The target is a HEPN domain-containing protein from Archaea, or possibly one domain of it.

Target sequence: MSTIEEAREELKRADHLIYVSLKYTRTCDIILNIFKRLIVAHEFAIDSSLDFFKNKKNSNVSVPDSKTSKAELLLKLKKNYKPHIDAYFLMKKIENSDFDRREEYRKHVTMISKIEPDKDYEVDVPKVMDFFEKTKEFVSLVEEDIS

Starting minibinder sequence: GLSEEDKKEVEKMLKRHMKYGGLSDEFYKMAKEIANTAKNKEEFLKMADKAIKVAKKKKASSEEKNELKAILFFMAEKFGIDVDDPEFMKIIKQ

Predicted complex (target, then binder):
Amino acid sequence: MSTIEEAREELKRADHLIYVSLKYTRTCDIILNIFKRLIVAHEFAIDSSLDFFKNKKNSNVSVPDSKTSKAELLLKLKKNYKPHIDAYFLMKKIENSDFDRREEYRKHVTMISKIEPDKDYEVDVPKVMDFFEKTKEFVSLVEEDIS
Amino acid sequence: GLSEEDKKEVEKMLKRHMKYGGLSDEFYKMAKEIANTAKNKEEFLKMADKAIKVAKKKKASSEEKNELKAILFFMAEKFGIDVDDPEFMKIIKQ
């Protein structure tokens, strides 16, 4: 399975979590699991794009080891990926932040992420779906660019 | 108990949760046993409580516990149980 196909598989897992698991069990823990799938999908897409650049004839691209450095390098190589790289970093920050839970088990379930000392970021179901759609766009864009 | 059609629907859902949701083989088997043997709401609730307690004792991951809970909500609908049922929610939230 190619790296871009692995990104597609992560999107299938996110789809299940959004349209099946979250539908029945409306918890912040499911929201976090969705974010994990979307983050990993981004990472596979980033790896696939960097592998494409690395394999070009006479390439002098040295791919770093860390996921953060990989994303930063890709942004330098492909400036039009900026909205997607920004979304990736935002999702990582949300996942790594403490959070409060609001209205769990109800349709308006909200994860209130404490992304900075004085700043809360609210993740409700529409927001999760927006991140999912944007991640699908990124994976499709990368797939088109490397084909 | 559940009709043969409901049992088929539960089996289809269980396989989806294993493939894409991270439901373990152990919890798949427990959920399948509930679908095949629970005769009524009371038996369903007793078996669901046992499954959640097993997940707690095993220290199942957050992902596994959430997928088990999602399956229990799906099956609960088949017994006329929803989020407003206090006994069911006590089991789910333990």
């Amino acid at each position: 399975m190619s790296t871009i196909e692995e990104a597609r598989e992560e999107l299938k897992r996110a789809d299940h979590l959004i349209y099946v698991s979250l539908k029945y069990t409306r918890t912040c823990d499911i929201i976090l699991n969705i974010f994990k799938r979307l983050i990993v999908a981004h990472e596979f897409a980033i790896d696939s794009s960097l592998d494409f650049f690395k394999n070009k004839k006479n390439s002098n691209v040295s791919v770093p080891d860390s996921k953060t450095s990989k994303a930063e390098l890709l942004l330098k190589l492909k400036k039009n990926y900026k909205p997607h790289i920004d979304a990736y970093f935002l999702m990582k920050k949300i996942e790594n932040s403490d959070f409060d839970r609001r209205e769990e088990y109800r349709k308006h379930v909200t994860m209130i992420s404490k992304i900075e000392p004085d700043k809360d970021y609210e993740v409700d179901v529409p927001k999760v779906m927006d991140f999912f759609e944007k991640t699908k766009e990124f994976v499709s864009l990368v797939e088109e660019d490397i084909s | 108990g559940l009709s043969e059609e409901d049992k088929k629907e539960v089996e289809k859902m269980l396989k989806r949760h294993m493939k894409y949701g991270g439901l373990s083989d152990e919890f798949y088997k427990m959920a399948k046993e509930i679908a095949n043997t629970a005769k009524n709401k009371e038996e369903f609730l007793k078996m669901a409580d046992k499954a959640i307690k097993v997940a707690k004792k095993k220290k199942a991951s957050s992902e596994e516990k959430n997928e088990l809970k999602a399956i229990l909500f799906f099956m609960a609908e088949k017994f006329g149980i929803d989020v407003d049922d206090p006994e069911f929610m006590k089991i789910i939230k333990q």

All structures and effects on binding described here are computed, and none has been measured in an experiment.

## Variant 1: position 13

What does p.Met13Pro do in the binder's first helix?

Result: Predicted binding is far weaker. Met13 packs against target Val20, whereas proline makes no lasting contact, and a new hydrogen bond from binder His17 to target His16 does not compensate. Proline probably also disturbs the helix, since it lacks a backbone NH.

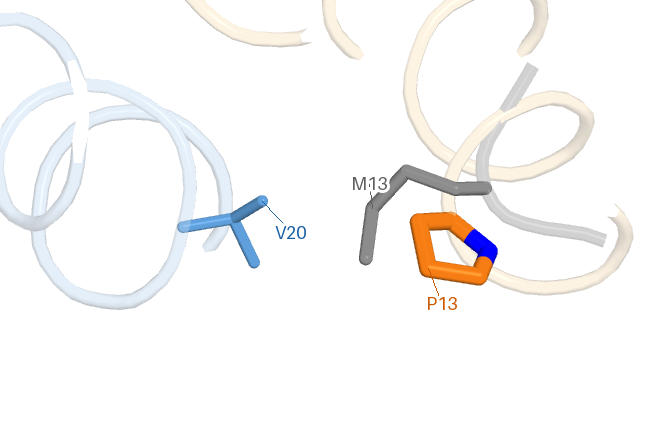
Close-up of p.Met13Pro by target Val20, with the old side chain gray, the new one orange and target residues blue. Dashes in these pictures mark polar contacts in a single prediction; the text counts only contacts that most of the models share.

## Variant 2: position 62

How does p.Ser62Gln, in helix 4, compare with the starting design?

Result: It outperforms the start in silico. Serine only grazes target Asp29, while glutamine packs against it. The longer, neutral polar side chain seems to suit this acidic neighbor. The change is carried forward.

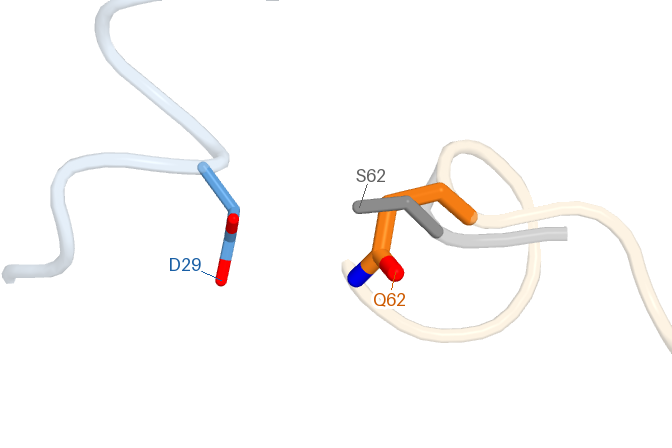
The change p.Ser62Gln beside target Asp29.

## Variant 3: position 70

What follows from p.Ala70Met, further along helix 4?

Result: The variant comes out far behind in the prediction and is dropped. Ala70 rests on target Ser21, and its backbone hydrogen-bonds to target Thr25. With methionine, no reliable binding arrangement emerges, suggesting too little room for a long side chain.

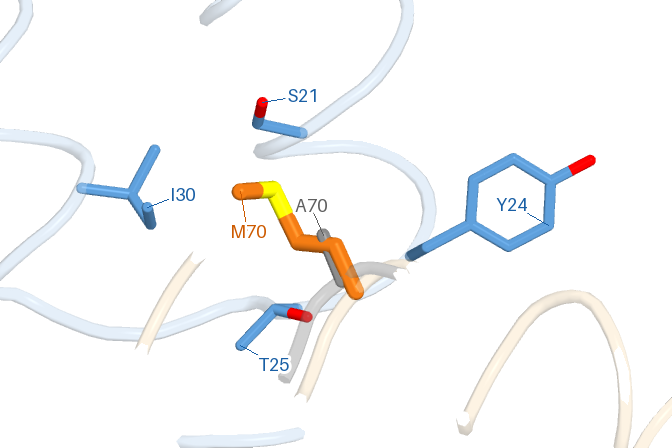
The change p.Ala70Met with target Ser21, Tyr24, Thr25 and Ile30.

## Variant 4: position 63

How does the charge reversal p.Glu63Arg in helix 4 fare?

Result: It is predicted to destabilize the complex severely. Glu63 packs against target Asn33. Arginine brings a positive charge close to target Arg13 and Arg37, so repulsion is the likely cause, and glutamate stays.

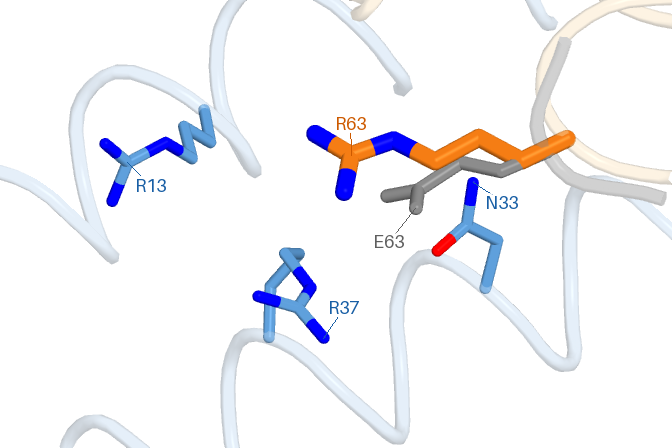
The change p.Glu63Arg with target Arg13, Asn33 and Arg37.

## Variant 5: position 73

What is the effect of p.Phe73Ile in helix 4?

Result: This variant underperforms the best design so far in silico. Isoleucine touches target Tyr24, Thr25 and Tyr105 just as phenylalanine does, but binder Tyr20 loses its packing against target Arg13. A smaller, branched side chain probably fills the space by the tyrosines less well than a flat ring.

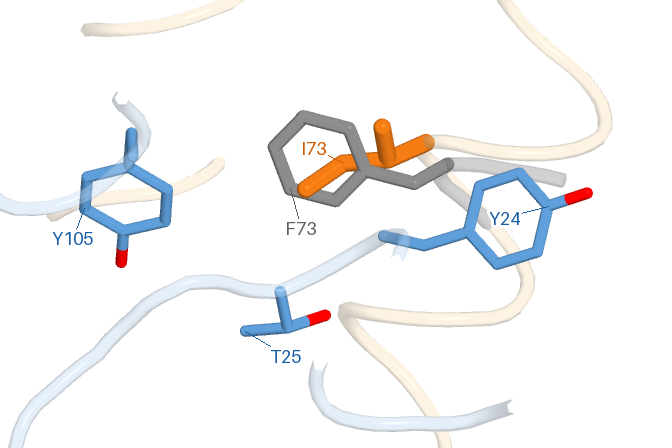
The change p.Phe73Ile among target Tyr24, Thr25 and Tyr105.

## Variant 6: position 69

Where does p.Lys69Glu, in helix 4, leave the design?

Result: It is expected to be a much weaker binder. Lysine only brushes target Thr25, and glutamate brushes Thr25 and Tyr105. Binder Arg16 even gains a hydrogen bond to target His16, so the contacts do not explain the loss.

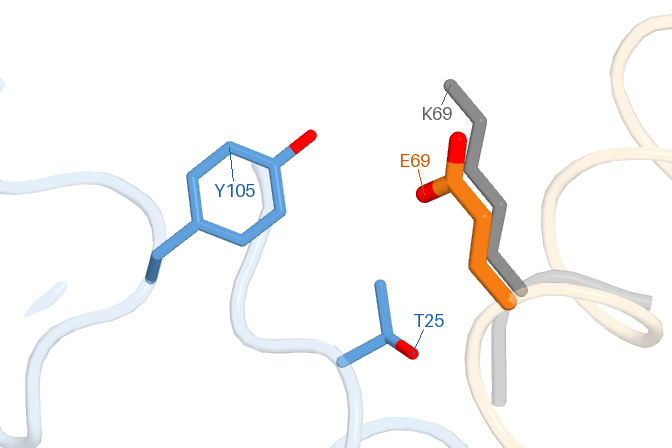
The change p.Lys69Glu near target Thr25 and Tyr105.

## Variant 7: position 16

What happens with p.Arg16Ser in helix 1?

Result: Predicted binding is weaker. Arginine lies against target His16 and Val20. Serine hydrogen-bonds to that histidine but no longer reaches the valine, while binder Met13 picks up contact with target Tyr24. The long side chain's packing appears to be worth more than these gains.

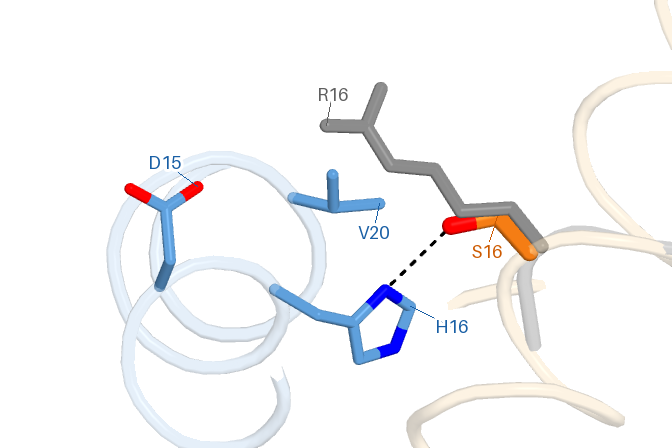
The change p.Arg16Ser with target Asp15, His16 and Val20.

## Variant 8: position 74

How does the complex respond to p.Phe74Gln in helix 4?

Result: The change is predicted to destabilize it. Both side chains pack against target Tyr24, but with glutamine, binder Met13 loses contact with target Val20. A flexible amide may support this patch less well than a ring.

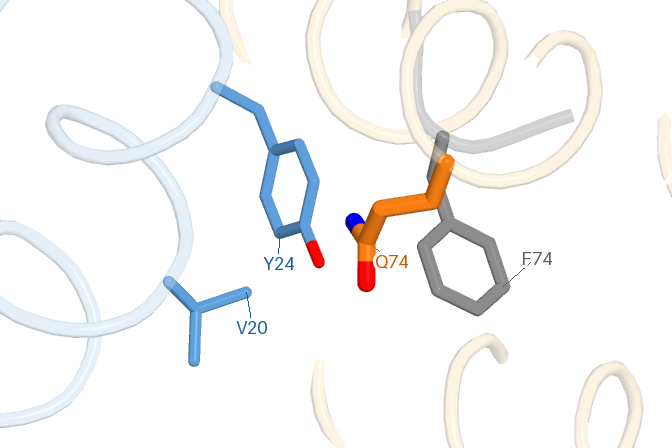
The change p.Phe74Gln with target Val20 and Tyr24.

## Variant 9: position 70

What does p.Ala70Leu do?

Result: The variant underperforms badly in silico. As with methionine, the model cannot place the binder with confidence. Alanine's close fit against target Ser21 and Thr25 probably depends on its small size, since both larger hydrophobic replacements fare so poorly.

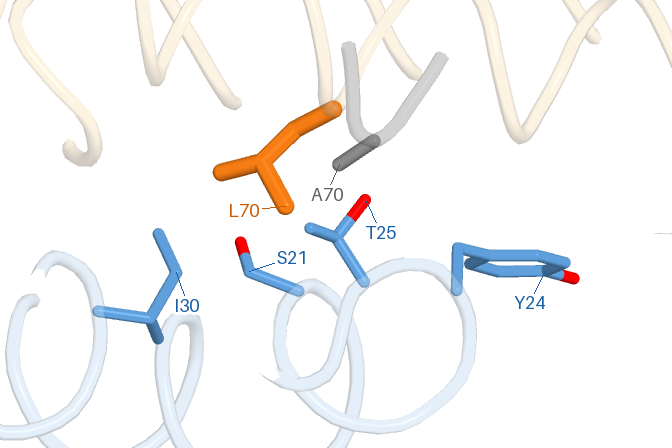
The change p.Ala70Leu with target Ser21, Tyr24, Thr25 and Ile30.

## Variant 10: position 69

How does p.Lys69Leu compare with the best design so far?

Result: It comes out far behind in the prediction. Lysine's glancing touch on target Thr25 becomes packing and a backbone hydrogen bond, and binder Arg16 again hydrogen-bonds to target His16. These gains leave the outcome unexplained. Glutamate and leucine both remove a positive charge, which may be what matters.

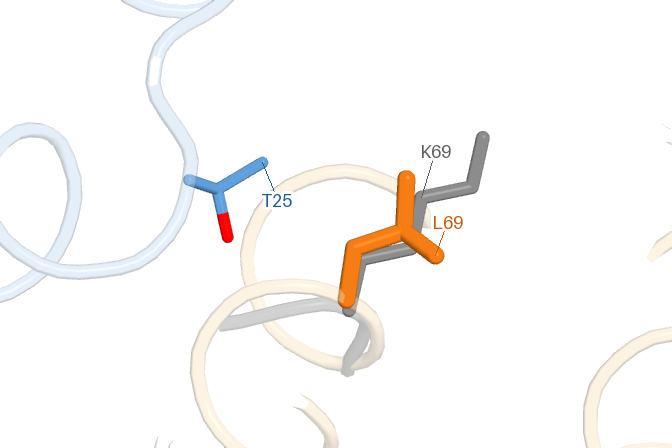
The change p.Lys69Leu beside target Thr25.

## Variant 11: position 73

What comes of p.Phe73Asp?

Result: Predicted binding is much weaker. Aspartate trades the ring's packing on target Tyr24, Thr25 and Tyr105 for a hydrogen bond to Tyr24, and the binder shifts.

Binder Lys19 now forms a salt bridge, and binder Tyr20 a hydrogen bond, with target Glu9, while binder Asn66 moves from target Ile30 to Tyr24. Binder Met13 leaves target Val20, and binder Glu67 loses its hydrogen bond to target Ser21. A small charged group seems unable to anchor this aromatic site.

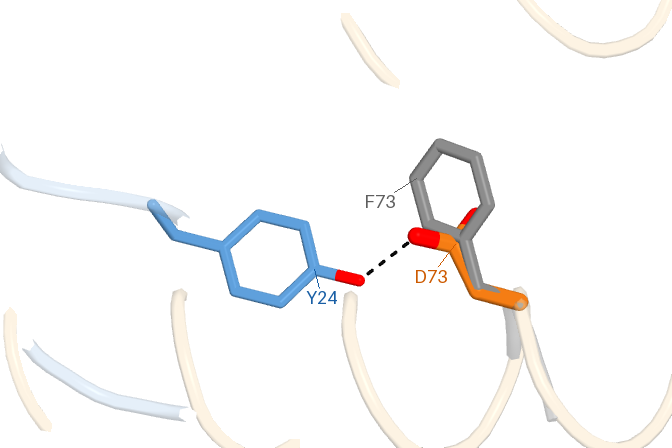
The change p.Phe73Asp by target Tyr24, with the old binder superimposed on the new pose.

## Variant 12: position 93

How does p.Lys93Tyr, in helix 5, fare?

Result: The variant is expected to be a far weaker binder. Lys93 packs against target Tyr105, whereas the tyrosine variant yields no trustworthy model of the complex. The ring may be too bulky here, or the charge may be missed.

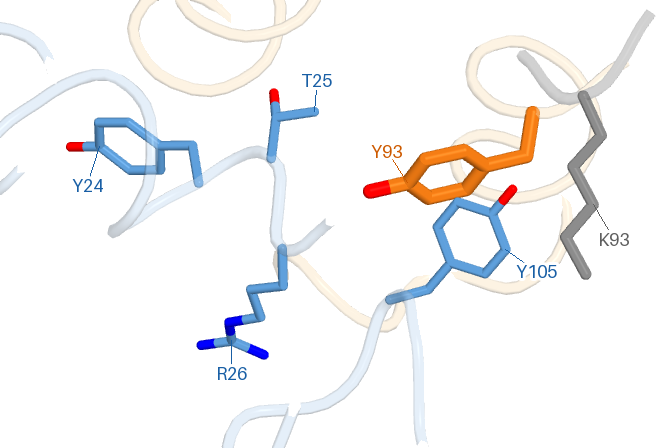
The change p.Lys93Tyr with target Tyr24, Thr25, Arg26 and Tyr105.

## Variant 13: position 83

What does p.Val83Ala do in the loop before helix 5?

Result: It underperforms in silico. Valine lightly touches target Tyr105 and Arg106, while alanine keeps no stable contact. Neighboring binder Asp84 also loses its salt bridge with Arg106, suggesting that valine helps position the loop.

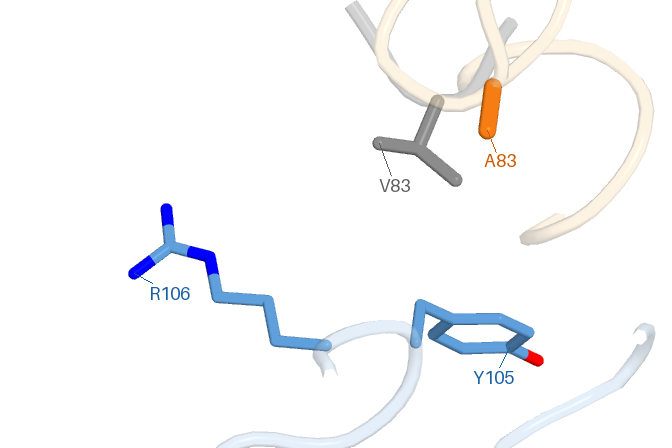
The change p.Val83Ala near target Tyr105 and Arg106.

## Variant 14: position 60

What is the effect of p.Ala60Ile in the loop before helix 4?

Result: The change is predicted to stabilize the complex, and it joins p.Ser62Gln in the best design so far. Neither alanine nor isoleucine makes sustained contact with the target. Binder Arg16 gains a hydrogen bond to target His16, but so it does in both position 69 variants, making that a poor explanation. An indirect effect on the binder's shape is possible.

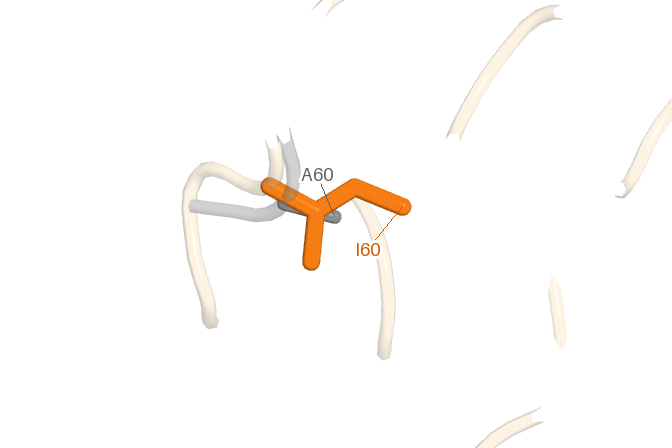
The change p.Ala60Ile, with no target residue near enough to be drawn.

## Variant 15: position 74

Added to p.Ala60Ile/p.Ser62Gln, what does p.Phe74His do?

Result: The variant comes out ahead in the prediction, and the change is carried forward. Histidine packs against target Tyr24, as phenylalanine does. Binder Arg16 loses a salt bridge with target Asp15, along with its hydrogen bond and packing with target His16, so the contacts do not account for the gain. Given the glutamine result, the site may favor a ring, with room for some polarity.

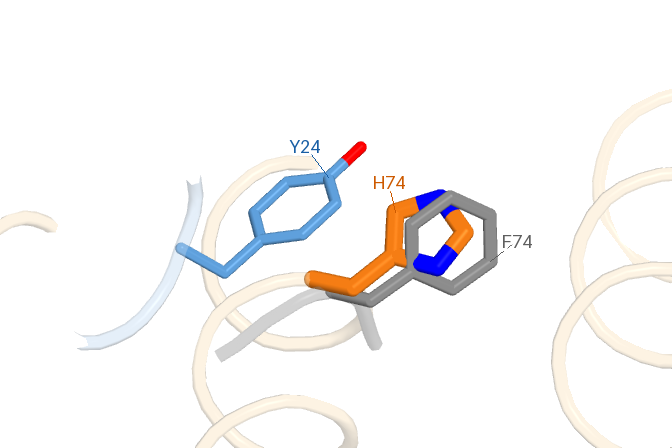
The change p.Phe74His beside target Tyr24.

## Variant 16: position 57

How does p.Lys57Arg, in helix 3, affect the design?

Result: Predicted binding is essentially unchanged. Neither side chain engages the target consistently, and the positive charge is conserved, which probably explains the lack of effect. Lysine is retained.

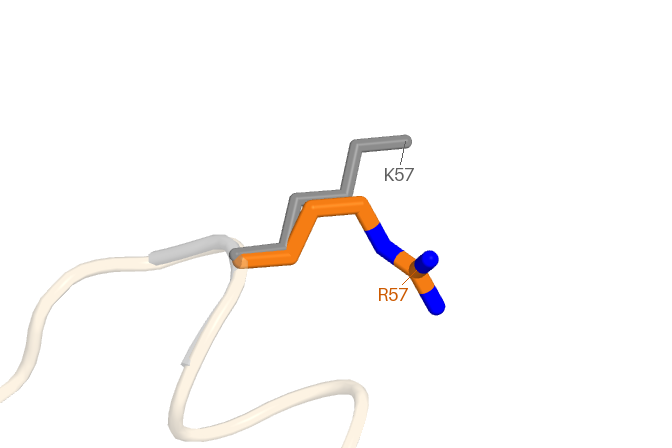
The change p.Lys57Arg, with no target residue close enough to show.

## Variant 17: position 83

What follows from p.Val83Pro?

Result: This is expected to be a weaker binder. Proline gives up valine's light contact with target Tyr105 and Arg106, and the salt bridge from binder Asp84 to Arg106 disappears, although binder Glu63 gains packing on target Asn33. The parallel with alanine supports the idea that valine holds Asp84 in place.

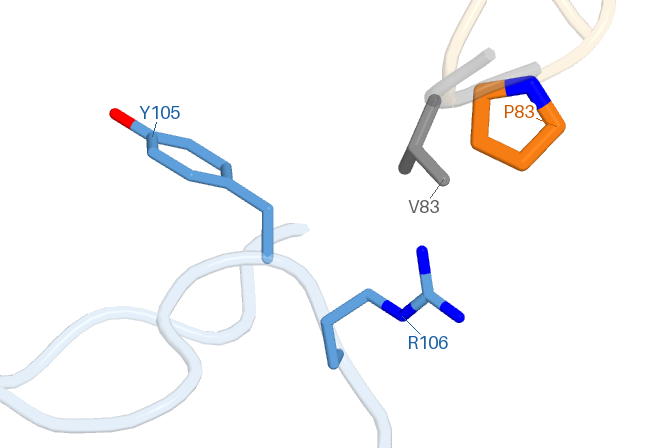
The change p.Val83Pro near target Tyr105 and Arg106.

## Variant 18: position 73

How does p.Phe73Gln fare?

Result: It falls far behind in the prediction. Phenylalanine nestles against target Tyr24, Thr25 and Tyr105, but with glutamine the binder's placement is uncertain. Both polar replacements cost more than isoleucine, suggesting that the site needs a hydrophobic side chain, preferably aromatic.

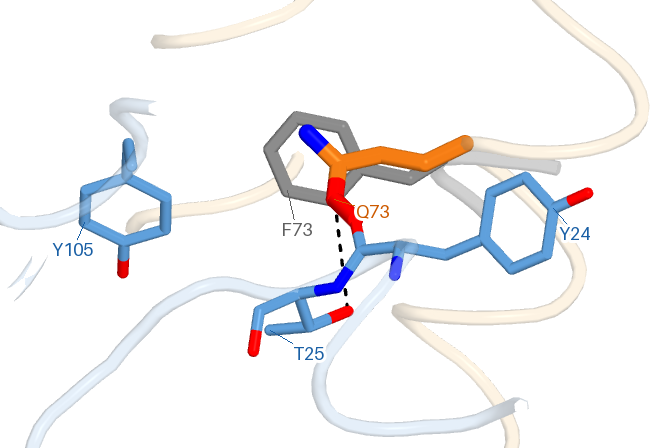
The change p.Phe73Gln among target Tyr24, Thr25 and Tyr105.

## The best design overall

The best design is p.Ala60Ile/p.Ser62Gln/p.Phe74His. Its predicted binding is far stronger than that of the start, and its interface is modelled with confidence.

Final sequence: GLSEEDKKEVEKMLKRHMKYGGLSDEFYKMAKEIANTAKNKEEFLKMADKAIKVAKKKKISQEEKNELKAILFHMAEKFGIDVDDPEFMKIIKQ

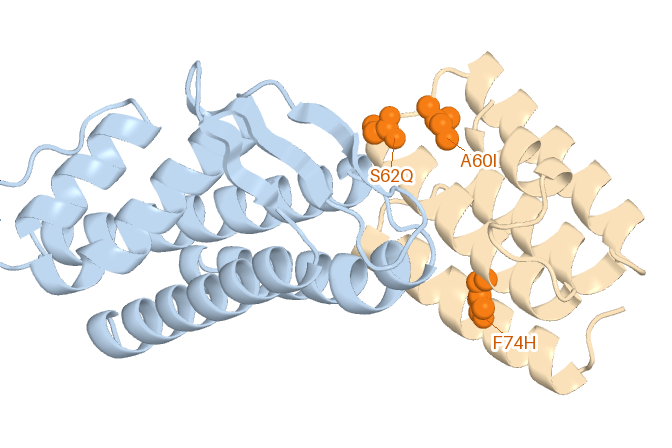
The whole final complex, with the target pale blue, the binder pale orange and the side chains that differ from the start as orange spheres.

## What this target wants from a binder

The predictions favor an interface centered on binder helix 4. It needs a hydrophobic ring at 73 against target Tyr24, Thr25 and Tyr105, a small alanine at 70 against Ser21, and a ring at 74 against Tyr24, where histidine does best of those tried. Polar binder residues extend it: Gln62 packs on target Asp29, Glu63 forms a salt bridge with Lys36, Asn66 meets Asp29 and Ile30, and Glu67 hydrogen-bonds to His16 and Ser21.

On one flank, binder Met13 covers target Val20, while binder His17 and Tyr20 lie against target His16. On the other, binder Met89, Ile92 and Lys93 pack on target Tyr105, and binder Asp84, apparently supported by Val83, pairs with target Arg106. Binder Ile60 and Lys69 are also favored, for unclear reasons.

The predictions argue against proline at binder position 13, serine at 16, positive charge at 63, bulk at 70, polar side chains at 73, glutamine at 74, tyrosine at 93, and replacing Lys69 or Val83 with the residues tried.